The starting design is an antibody Fv modeled against ferrous iron transport protein A from an unclassified Bacillota bacterium.

Target: MDIWLSLDRLRAGQRGTVEKIGLTGPLGRRLTDLGLVEGTRVACRMTAPRGDPLAFELRGTVIALRASDARRILCRLEG

Starting design: VH: QVQLVQSGAEVKKPGASVKVSCKASGYTFTDHNMHWVRQAPGQGLEWMGETDPKDDQLTYNEKFKGKATMTRDTSTSTAYMELSSLRSEDTAVYYCTIDDYPGTQLYYWGQGTLVTVSS VL: DIVMTQTPLSLSVTPGQPASISCRSSQSSLQYGPDDLLEWYLQKPGQSPKLLIYKASNRFSGVPDRFSGSGSGTGFTLKISRVEAEDVGVYYCFQEFFLTYTFGGGTKLEIK

Modelled complex:
């Protein structure tokens, strides 16, 4: 019983494995260069008080994404 | 007070195109995604796609790729949907609506634009 | 492709009696998020659709408490405890699953 969700729905401390990336264009390419691809493990480090933006850890790096961008990345929730 | 005001009804011949507008007011235009929904006469609602007006990220229902083109003009707070190569089965009421981000709570709707395609 | 199947296609209800409308999603055993992103809308004759229920069971502001939503996963139900004349229209379920947004086919409610 797998729980799937977009990255904008991860809460601080939760982790997921990337299943699909629906971002295109320059941002999508930049994230790919940083190692955000299918199979990448990501962890939500924090969310701003309004839930936007969010900070994610992946491959030893921390990145910030707007919720509107994070919603276009699907992951499988770990745990 | 949030309002979505759509352009008026259109009558078109097969093969033509039409561009429906949706002017937003009462909120910050770039804060909410715009969705387009159609309803053929006597039929149910059908989701066509959404845009993020902040950076123009788009998601189309696969059924409407190549038929519909969604655009926006942030300087006038107006979203547009263009339908190309019109056919009689494109006759429908077309709605714009915005979500209540975060989430897909489509609370505010335009009044609908009837597009009639007849020979 | 996700298909949302509503049953019944129509129903005719005596005022004051209950009504129940079902929505089933064709999505597999995969669960999307801790919350079901399932909504119910009512389209009254000649009007734009109006939001009734979000996240499967939460009534939107101003919606009478005779409306309730329930269910999870692939099966959802909208109940009206006592149907009133103003409830006439077509009811639609609506689901988001990762950038895919799907309306059900609709259920027409009429007064007997």

The prefixes H: and L: mark the binder's heavy and light chains, each numbered sequentially, and unprefixed residues belong to the target. The heavy chain's CDR-H2 and CDR-H3 loops sit against the stretch from Arg66 to Arg72, much of it helical. CDR-L1 runs along the strand holding Trp4, while CDR-L3 reaches Lys20, Arg72 and Leu74.

All structures and binding effects here are computed estimates, untested by experiment. Each candidate is compared with its parent, the best design so far.

## Candidate 1

How does H:p.Leu58Ile stack up against the parent?

Result: Roughly level in predicted binding, so the parent stays. Leucine and isoleucine both merely graze Arg72 from CDR-H2, so moving the side chain's branch changes little.

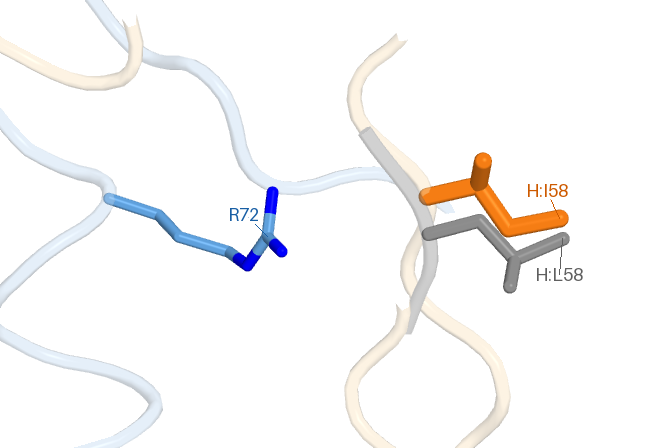
H:p.Leu58Ile beside Arg72, with the old side chain gray, the new one orange and target residues blue, as in every close-up. Only one of the repeated predictions is pictured each time, with dashes for its possible hydrogen bonds; the text follows the consensus of the predictions, so the two can differ.

## Candidate 2

Were the binder to carry H:p.Gln57Glu and L:p.Phe98Tyr, how would it fare?

Result: Likely better than the parent, and both swaps carry forward. H:Gln57 simply rests on Arg72, whereas glutamate also reaches Leu23 and hydrogen-bonds to Thr24 and the backbone of Thr24 and Gly25. In CDR-L3, tyrosine keeps phenylalanine's packing on Lys20, Arg72 and Leu74, loses Ile73, and adds a hydrogen bond to the Arg72 backbone. Either set of new bonds could explain the gain.

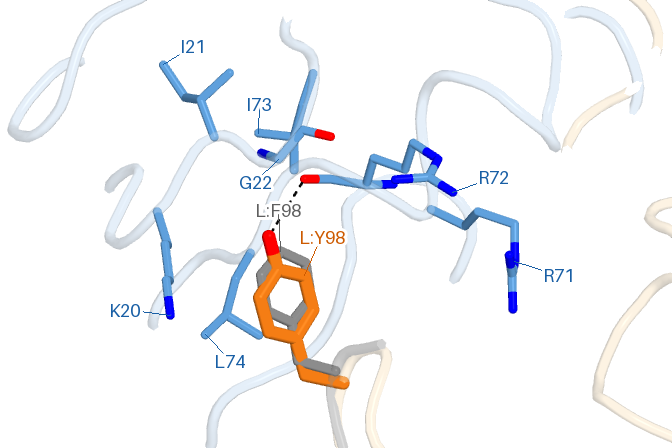
L:p.Phe98Tyr among Lys20, Arg72 and Leu74.

## Candidate 3

Could you check whether H:p.Asp55Tyr with L:p.Phe97Trp makes a better binder?

Result: Yes, it is predicted to, and it becomes the parent. H:Asp55 sits near the like-charged Asp69. Tyrosine removes that repulsion and lies against Leu27, Arg66 and Asp69, while H:Asp52 gains a salt bridge to Arg66. Neither side chain at L:97 holds a steady target contact, which points toward H:55, though the swaps are not tested apart.

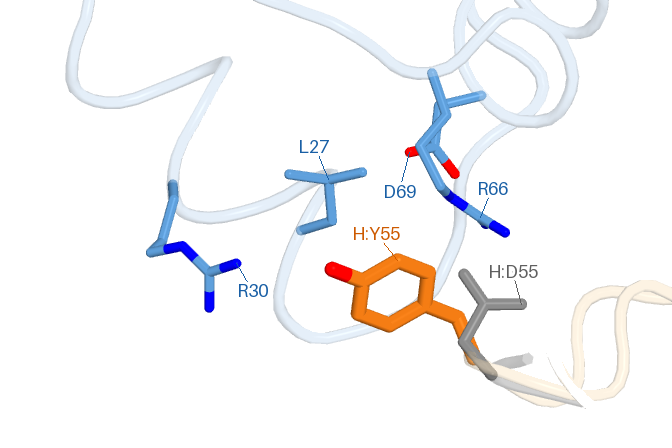
H:p.Asp55Tyr beside Leu27, Arg66 and Asp69.

## Candidate 4

Would you expect H:p.Asp99Pro and L:p.Gly33Glu to help engage the target?

Result: No, they should hinder it severely. Proline gives up the salt bridge from H:Asp99, in CDR-H3, to Arg71. In CDR-L1, the backbone hydrogen bond between L:Gly33 and Trp4 disappears, and glutamate only brushes the area. Both swaps may also restrict the shapes their loops can take.

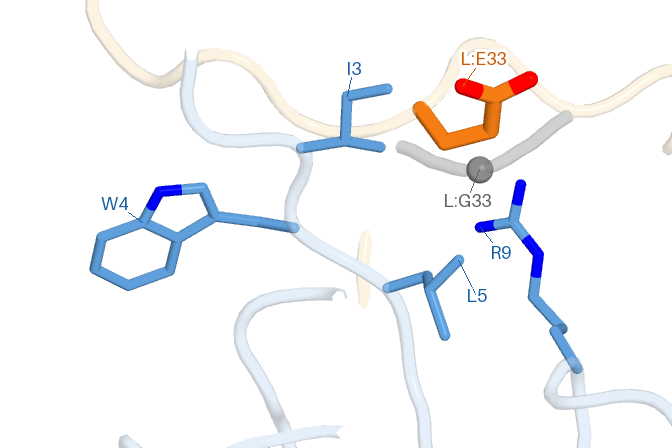
L:p.Gly33Glu near Ile3, Trp4, Leu5 and Arg9.

## Candidate 5

Where do H:p.Tyr55His and L:p.Tyr98Arg leave the binder relative to the parent?

Result: Behind it in predicted binding. Histidine keeps Leu27 and hydrogen-bonds to Asp69, but loses the packing on Arg66. Arginine surrenders the packing and backbone bond of L:Tyr98, barely reaching Leu74. Its positive charge is plausibly unwelcome beside Lys20 and Arg72.

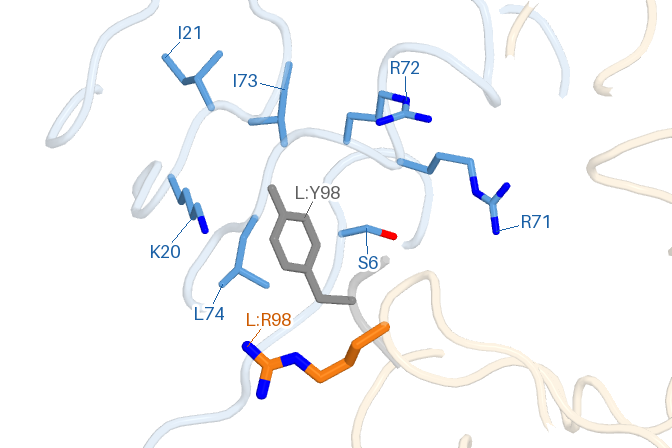
L:p.Tyr98Arg near Lys20, Arg72 and Leu74.

## Candidate 6

How would a binder carrying L:p.Tyr32Ala and L:p.Leu37Thr fare?

Result: Likely on par with the parent, which stays. The smaller side chains give up most of the packing of L:Tyr32 on Trp4 and L:Leu37 on Arg9. Those contacts may matter little, or a new salt bridge from H:Glu50 to Arg72 may help compensate.

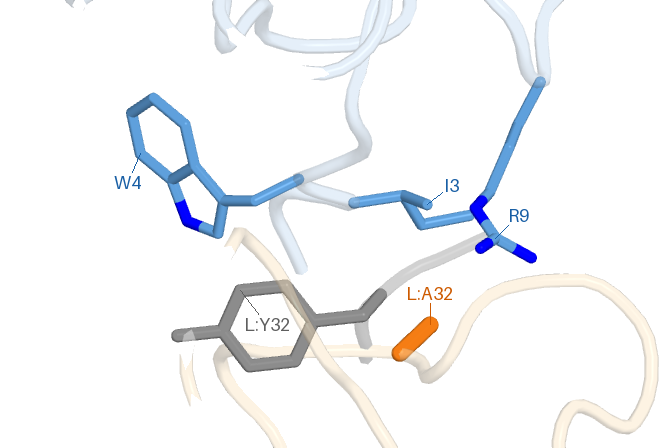
L:p.Tyr32Ala beside Ile3, Trp4 and Arg9.

## Candidate 7

Is the version with L:p.Pro34Ile and L:p.Leu37Tyr a better binder?

Result: No, the two are predicted to be on par, and neither swap is kept. Isoleucine loses proline's contact with Arg11 and only skims Arg9. Tyrosine leans on Arg9 as leucine does, suggesting that L:37 tolerates varied side chains.

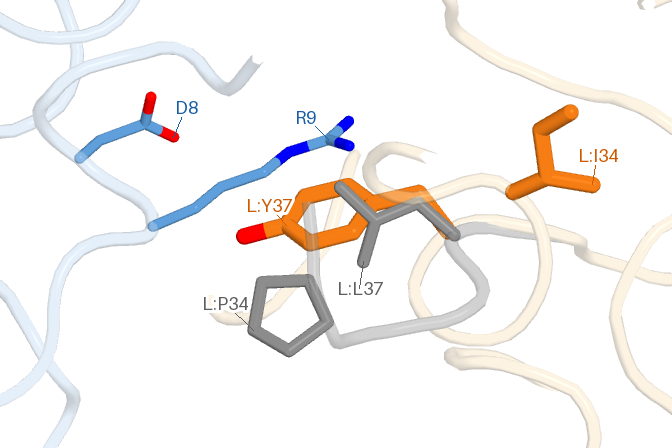
L:p.Pro34Ile and L:p.Leu37Tyr near Asp8 and Arg9, with the old binder laid onto the new pose.

## Candidate 8

Should H:p.Asp100Gly and L:p.Gly33Phe help the binder engage?

Result: No, engagement is expected to suffer greatly. The model finds no reliable placement, so new contacts cannot be read. In the parent, H:Asp100 pairs with Arg50 and L:Gly33 bonds to the Trp4 backbone. Removing the charge, crowding the strand with a ring, or both could be responsible.

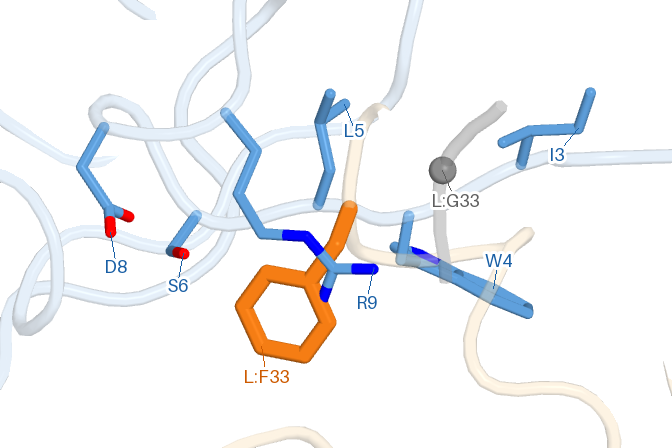
L:p.Gly33Phe near Trp4, Leu5 and Ser6, with the variant laid onto the parent's pose.

## Candidate 9

How does L:p.Tyr98Leu compare with the parent?

Result: Far behind it in predicted binding. This one swap leaves the complex without a dependable pose. Leucine is hydrophobic, but lacks both the flat ring that spans Lys20, Arg72 and Leu74 and the hydroxyl available for backbone bonding. Greasiness alone seems insufficient here.

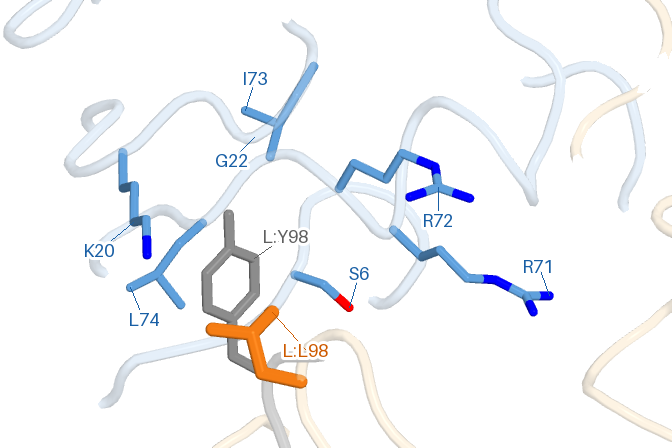
L:p.Tyr98Leu among Lys20, Arg72 and Leu74.

## Candidate 10

Were the binder to carry H:p.Asn33Gln and H:p.Thr59Glu, how would it do?

Result: Likely worse than the parent. In CDR-H1, the longer glutamine bonds to Arg72 instead of Ser68. Despite its complementary charge, H:Glu59 loses threonine's hydrogen bond to Arg72. H:Glu50 gains a salt bridge there, but H:Asp99 and H:Tyr101 lose their bonds to Arg71, perhaps a poor trade.

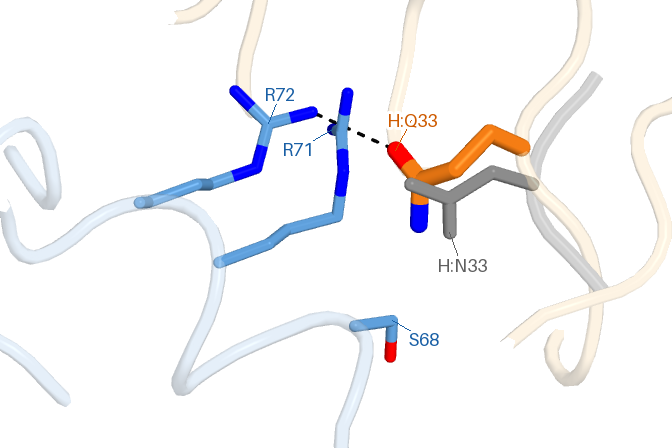
H:p.Asn33Gln beside Ser68, Arg71 and Arg72.

## Candidate 11

Could you check whether L:p.Tyr32Asn gives a better binder?

Result: Yes, by prediction it does, and it becomes the parent. Tyrosine packs on Trp4, while asparagine only grazes Ile3 and Trp4. The contacts do not explain the gain. Along with the earlier alanine, it suggests that L:32 needs no ring.

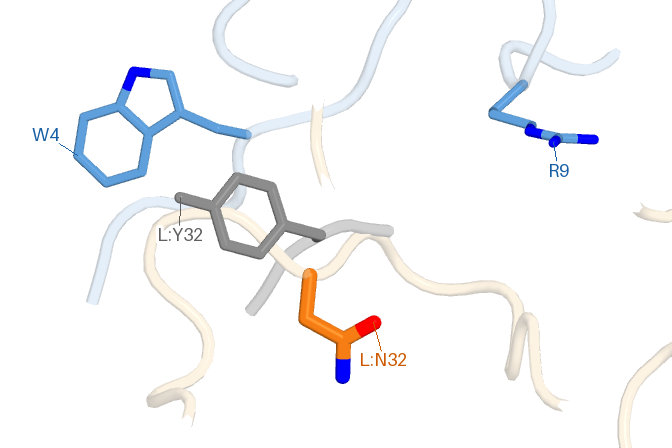
L:p.Tyr32Asn near Trp4 and Arg9.

## Candidate 12

Would you expect H:p.Tyr101Asn and L:p.Pro34Ile to aid engagement?

Result: No, they should hinder it. Asparagine keeps the contact with Ala67 and a hydrogen bond to Arg71, but loses the ring's packing on Arg71 and the backbone bond to Arg50. L:34 shifts from Leu5 to Arg11. Since that isoleucine appeared in a level candidate earlier, H:101 is the likelier cause.

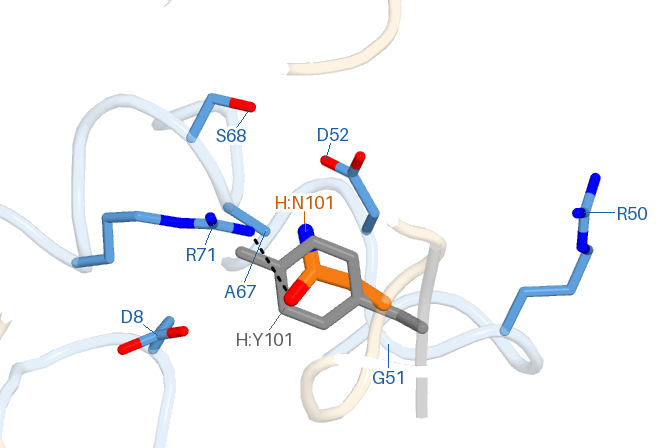
H:p.Tyr101Asn among Arg50, Ala67 and Arg71.

## Candidate 13

How does H:p.Tyr55Lys with H:p.Tyr101Phe stack up?

Result: Far behind the parent in modeled binding. Lysine hardly meets Leu27 or Asp69 and brings positive charge toward Arg66, where tyrosine packs. Phenylalanine rests on Ala67 and Ser68 but, lacking a hydroxyl, loses the bond to Arg71; the backbone bond to Arg50 goes too. Either swap could be costly.

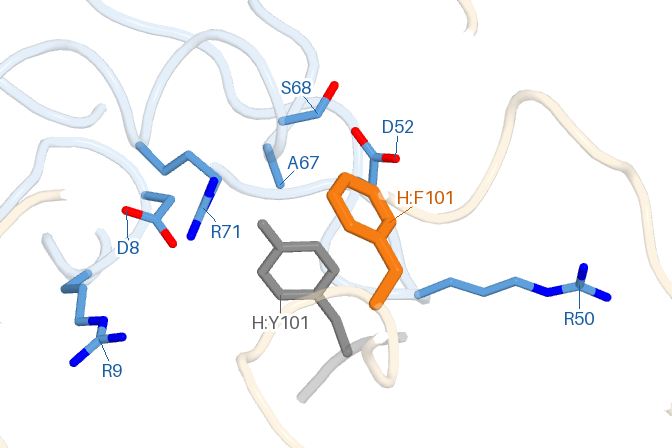
H:p.Tyr101Phe near Arg50, Ala67, Ser68 and Arg71.

## Candidate 14

How would the binder fare with L:p.Gln31Arg and L:p.Pro34Thr?

Result: Likely worse than the parent. Glutamine's faint contact with Trp4 vanishes, while threonine sits on Leu5 as proline does. These small changes do not explain the drop. Added positive charge near an arginine-rich surface, or a looser CDR-L1, might.

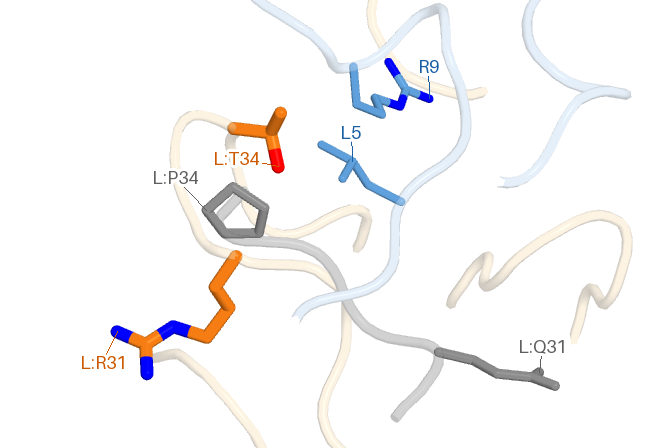
L:p.Gln31Arg and L:p.Pro34Thr near Leu5 and Arg9, with the old binder laid onto the new pose.

## Candidate 15

Is the H:p.Asp99Glu version a better binder than the parent?

Result: No, it is predicted to be poorer. The salt bridge to Arg71 survives, but H:Tyr101 loses its packing and hydrogen bond there, and H:Asn33 lets go of Ser68. One extra methylene appears to unsettle the neighboring contacts.

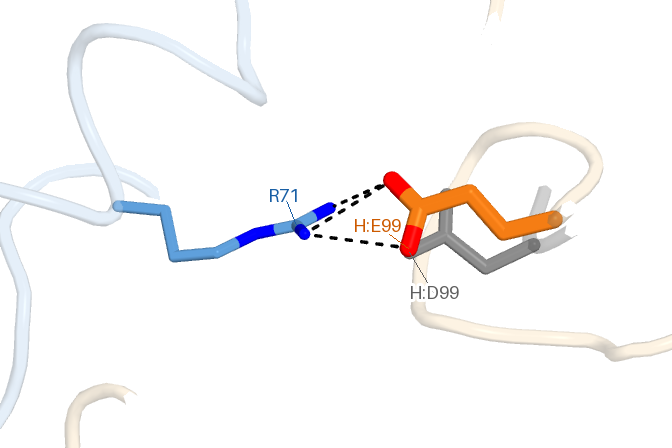
H:p.Asp99Glu beside Arg71.

## Candidate 16

Should H:p.Pro102Arg help the binder engage the target?

Result: No, it is expected to hinder engagement. Proline only brushes Arg50, and arginine does little more with Arg9, Arg50 and Gly51. H:Tyr101 loses its bonds to Arg50 and Arg71, and L:Tyr101 its bond to Arg71. Proline may brace CDR-H3, and the added charge may be repelled.

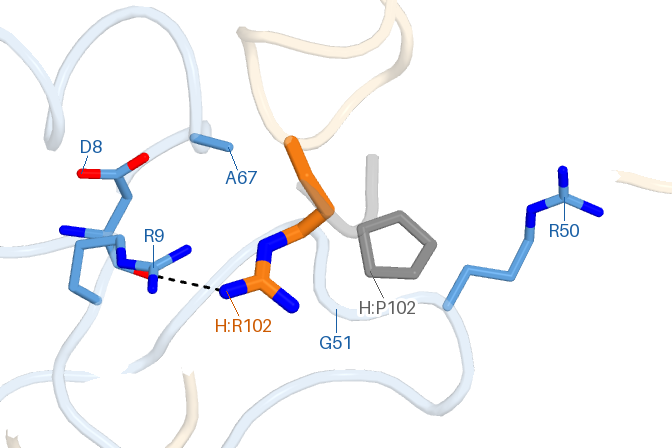
H:p.Pro102Arg near Arg9, Arg50 and Gly51, with the old binder laid onto the new pose.

## Candidate 17

How do H:p.Asn33Tyr and L:p.Tyr98His compare with the parent?

Result: Far behind it in predicted binding. H:Tyr33 trades asparagine's bond to Ser68 for one to Asp69 and presses on Ser68 and Arg72. The smaller L:His98 keeps only Leu74, losing the packing on Lys20 and Arg72 and the bonds to the Gly22 and Arg72 backbone. The pose shifts, breaking the salt bridge from H:Glu50 to Arg71, and either swap could be behind it.

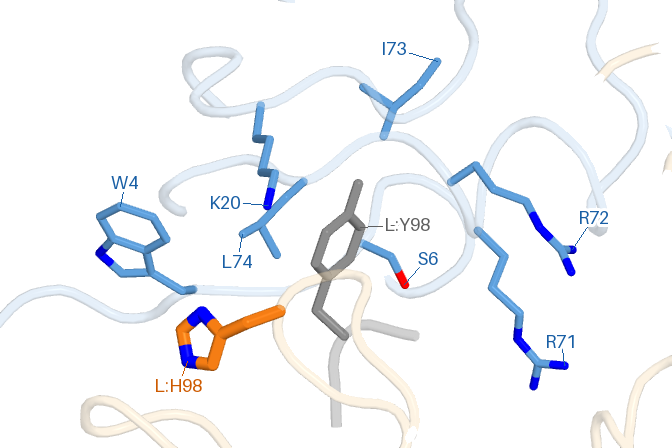
L:p.Tyr98His near Lys20, Arg72 and Leu74.

## The best design and what the target wants

Candidate 11 is the overall best, carrying H:p.Asp55Tyr, H:p.Gln57Glu, L:p.Tyr32Asn, L:p.Phe97Trp and L:p.Phe98Tyr. It is predicted to bind far better than the start, with a confidently modeled interface.

Final design: VH: QVQLVQSGAEVKKPGASVKVSCKASGYTFTDHNMHWVRQAPGQGLEWMGETDPKYDELTYNEKFKGKATMTRDTSTSTAYMELSSLRSEDTAVYYCTIDDYPGTQLYYWGQGTLVTVSS VL: DIVMTQTPLSLSVTPGQPASISCRSSQSSLQNGPDDLLEWYLQKPGQSPKLLIYKASNRFSGVPDRFSGSGSGTGFTLKISRVEAEDVGVYYCFQEWYLTYTFGGGTKLEIK

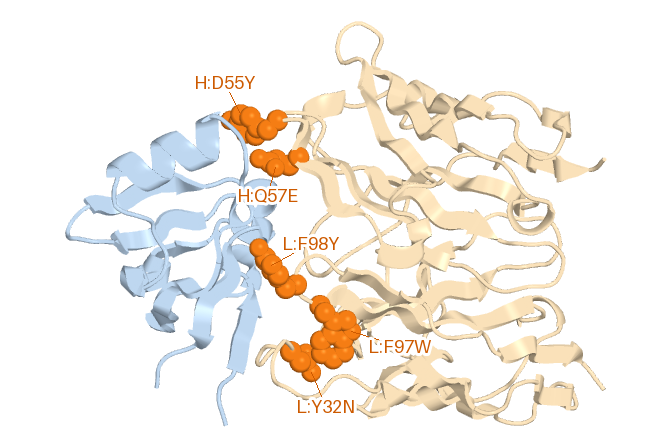
The whole final complex, target pale blue and binder pale orange, with side chains that differ from the start as orange spheres.

The predictions favor acidic residues facing this target's arginines: H:Glu50 and H:Asp99 at Arg71, H:Asp52 at Arg66, H:Asp100 at Arg50, L:Glu96 at Arg9 and L:Asp35 at Arg11. Reach matters too, since H:99 does better with aspartate than glutamate.

They also favor tyrosines that pack along long, charged side chains: L:Tyr98 against Lys20 and Arg72, H:Tyr101 against Arg71, and H:Tyr55 against Arg66 and nearby Leu27. The first two add hydrogen bonds, as do H:Glu57 at the Thr24 loop, H:Asn33 at Ser68 and H:Thr59 at Arg72. H:58, L:32 and L:37 look more tolerant, with asparagine preferred to tyrosine at L:32.

The models argue against leucine at L:98, arginine in place of H:Pro102 and, from paired swaps only, replacing L:Gly33 or putting an acid beside Asp69. Every candidate that adds a lysine or arginine is predicted to bind worse.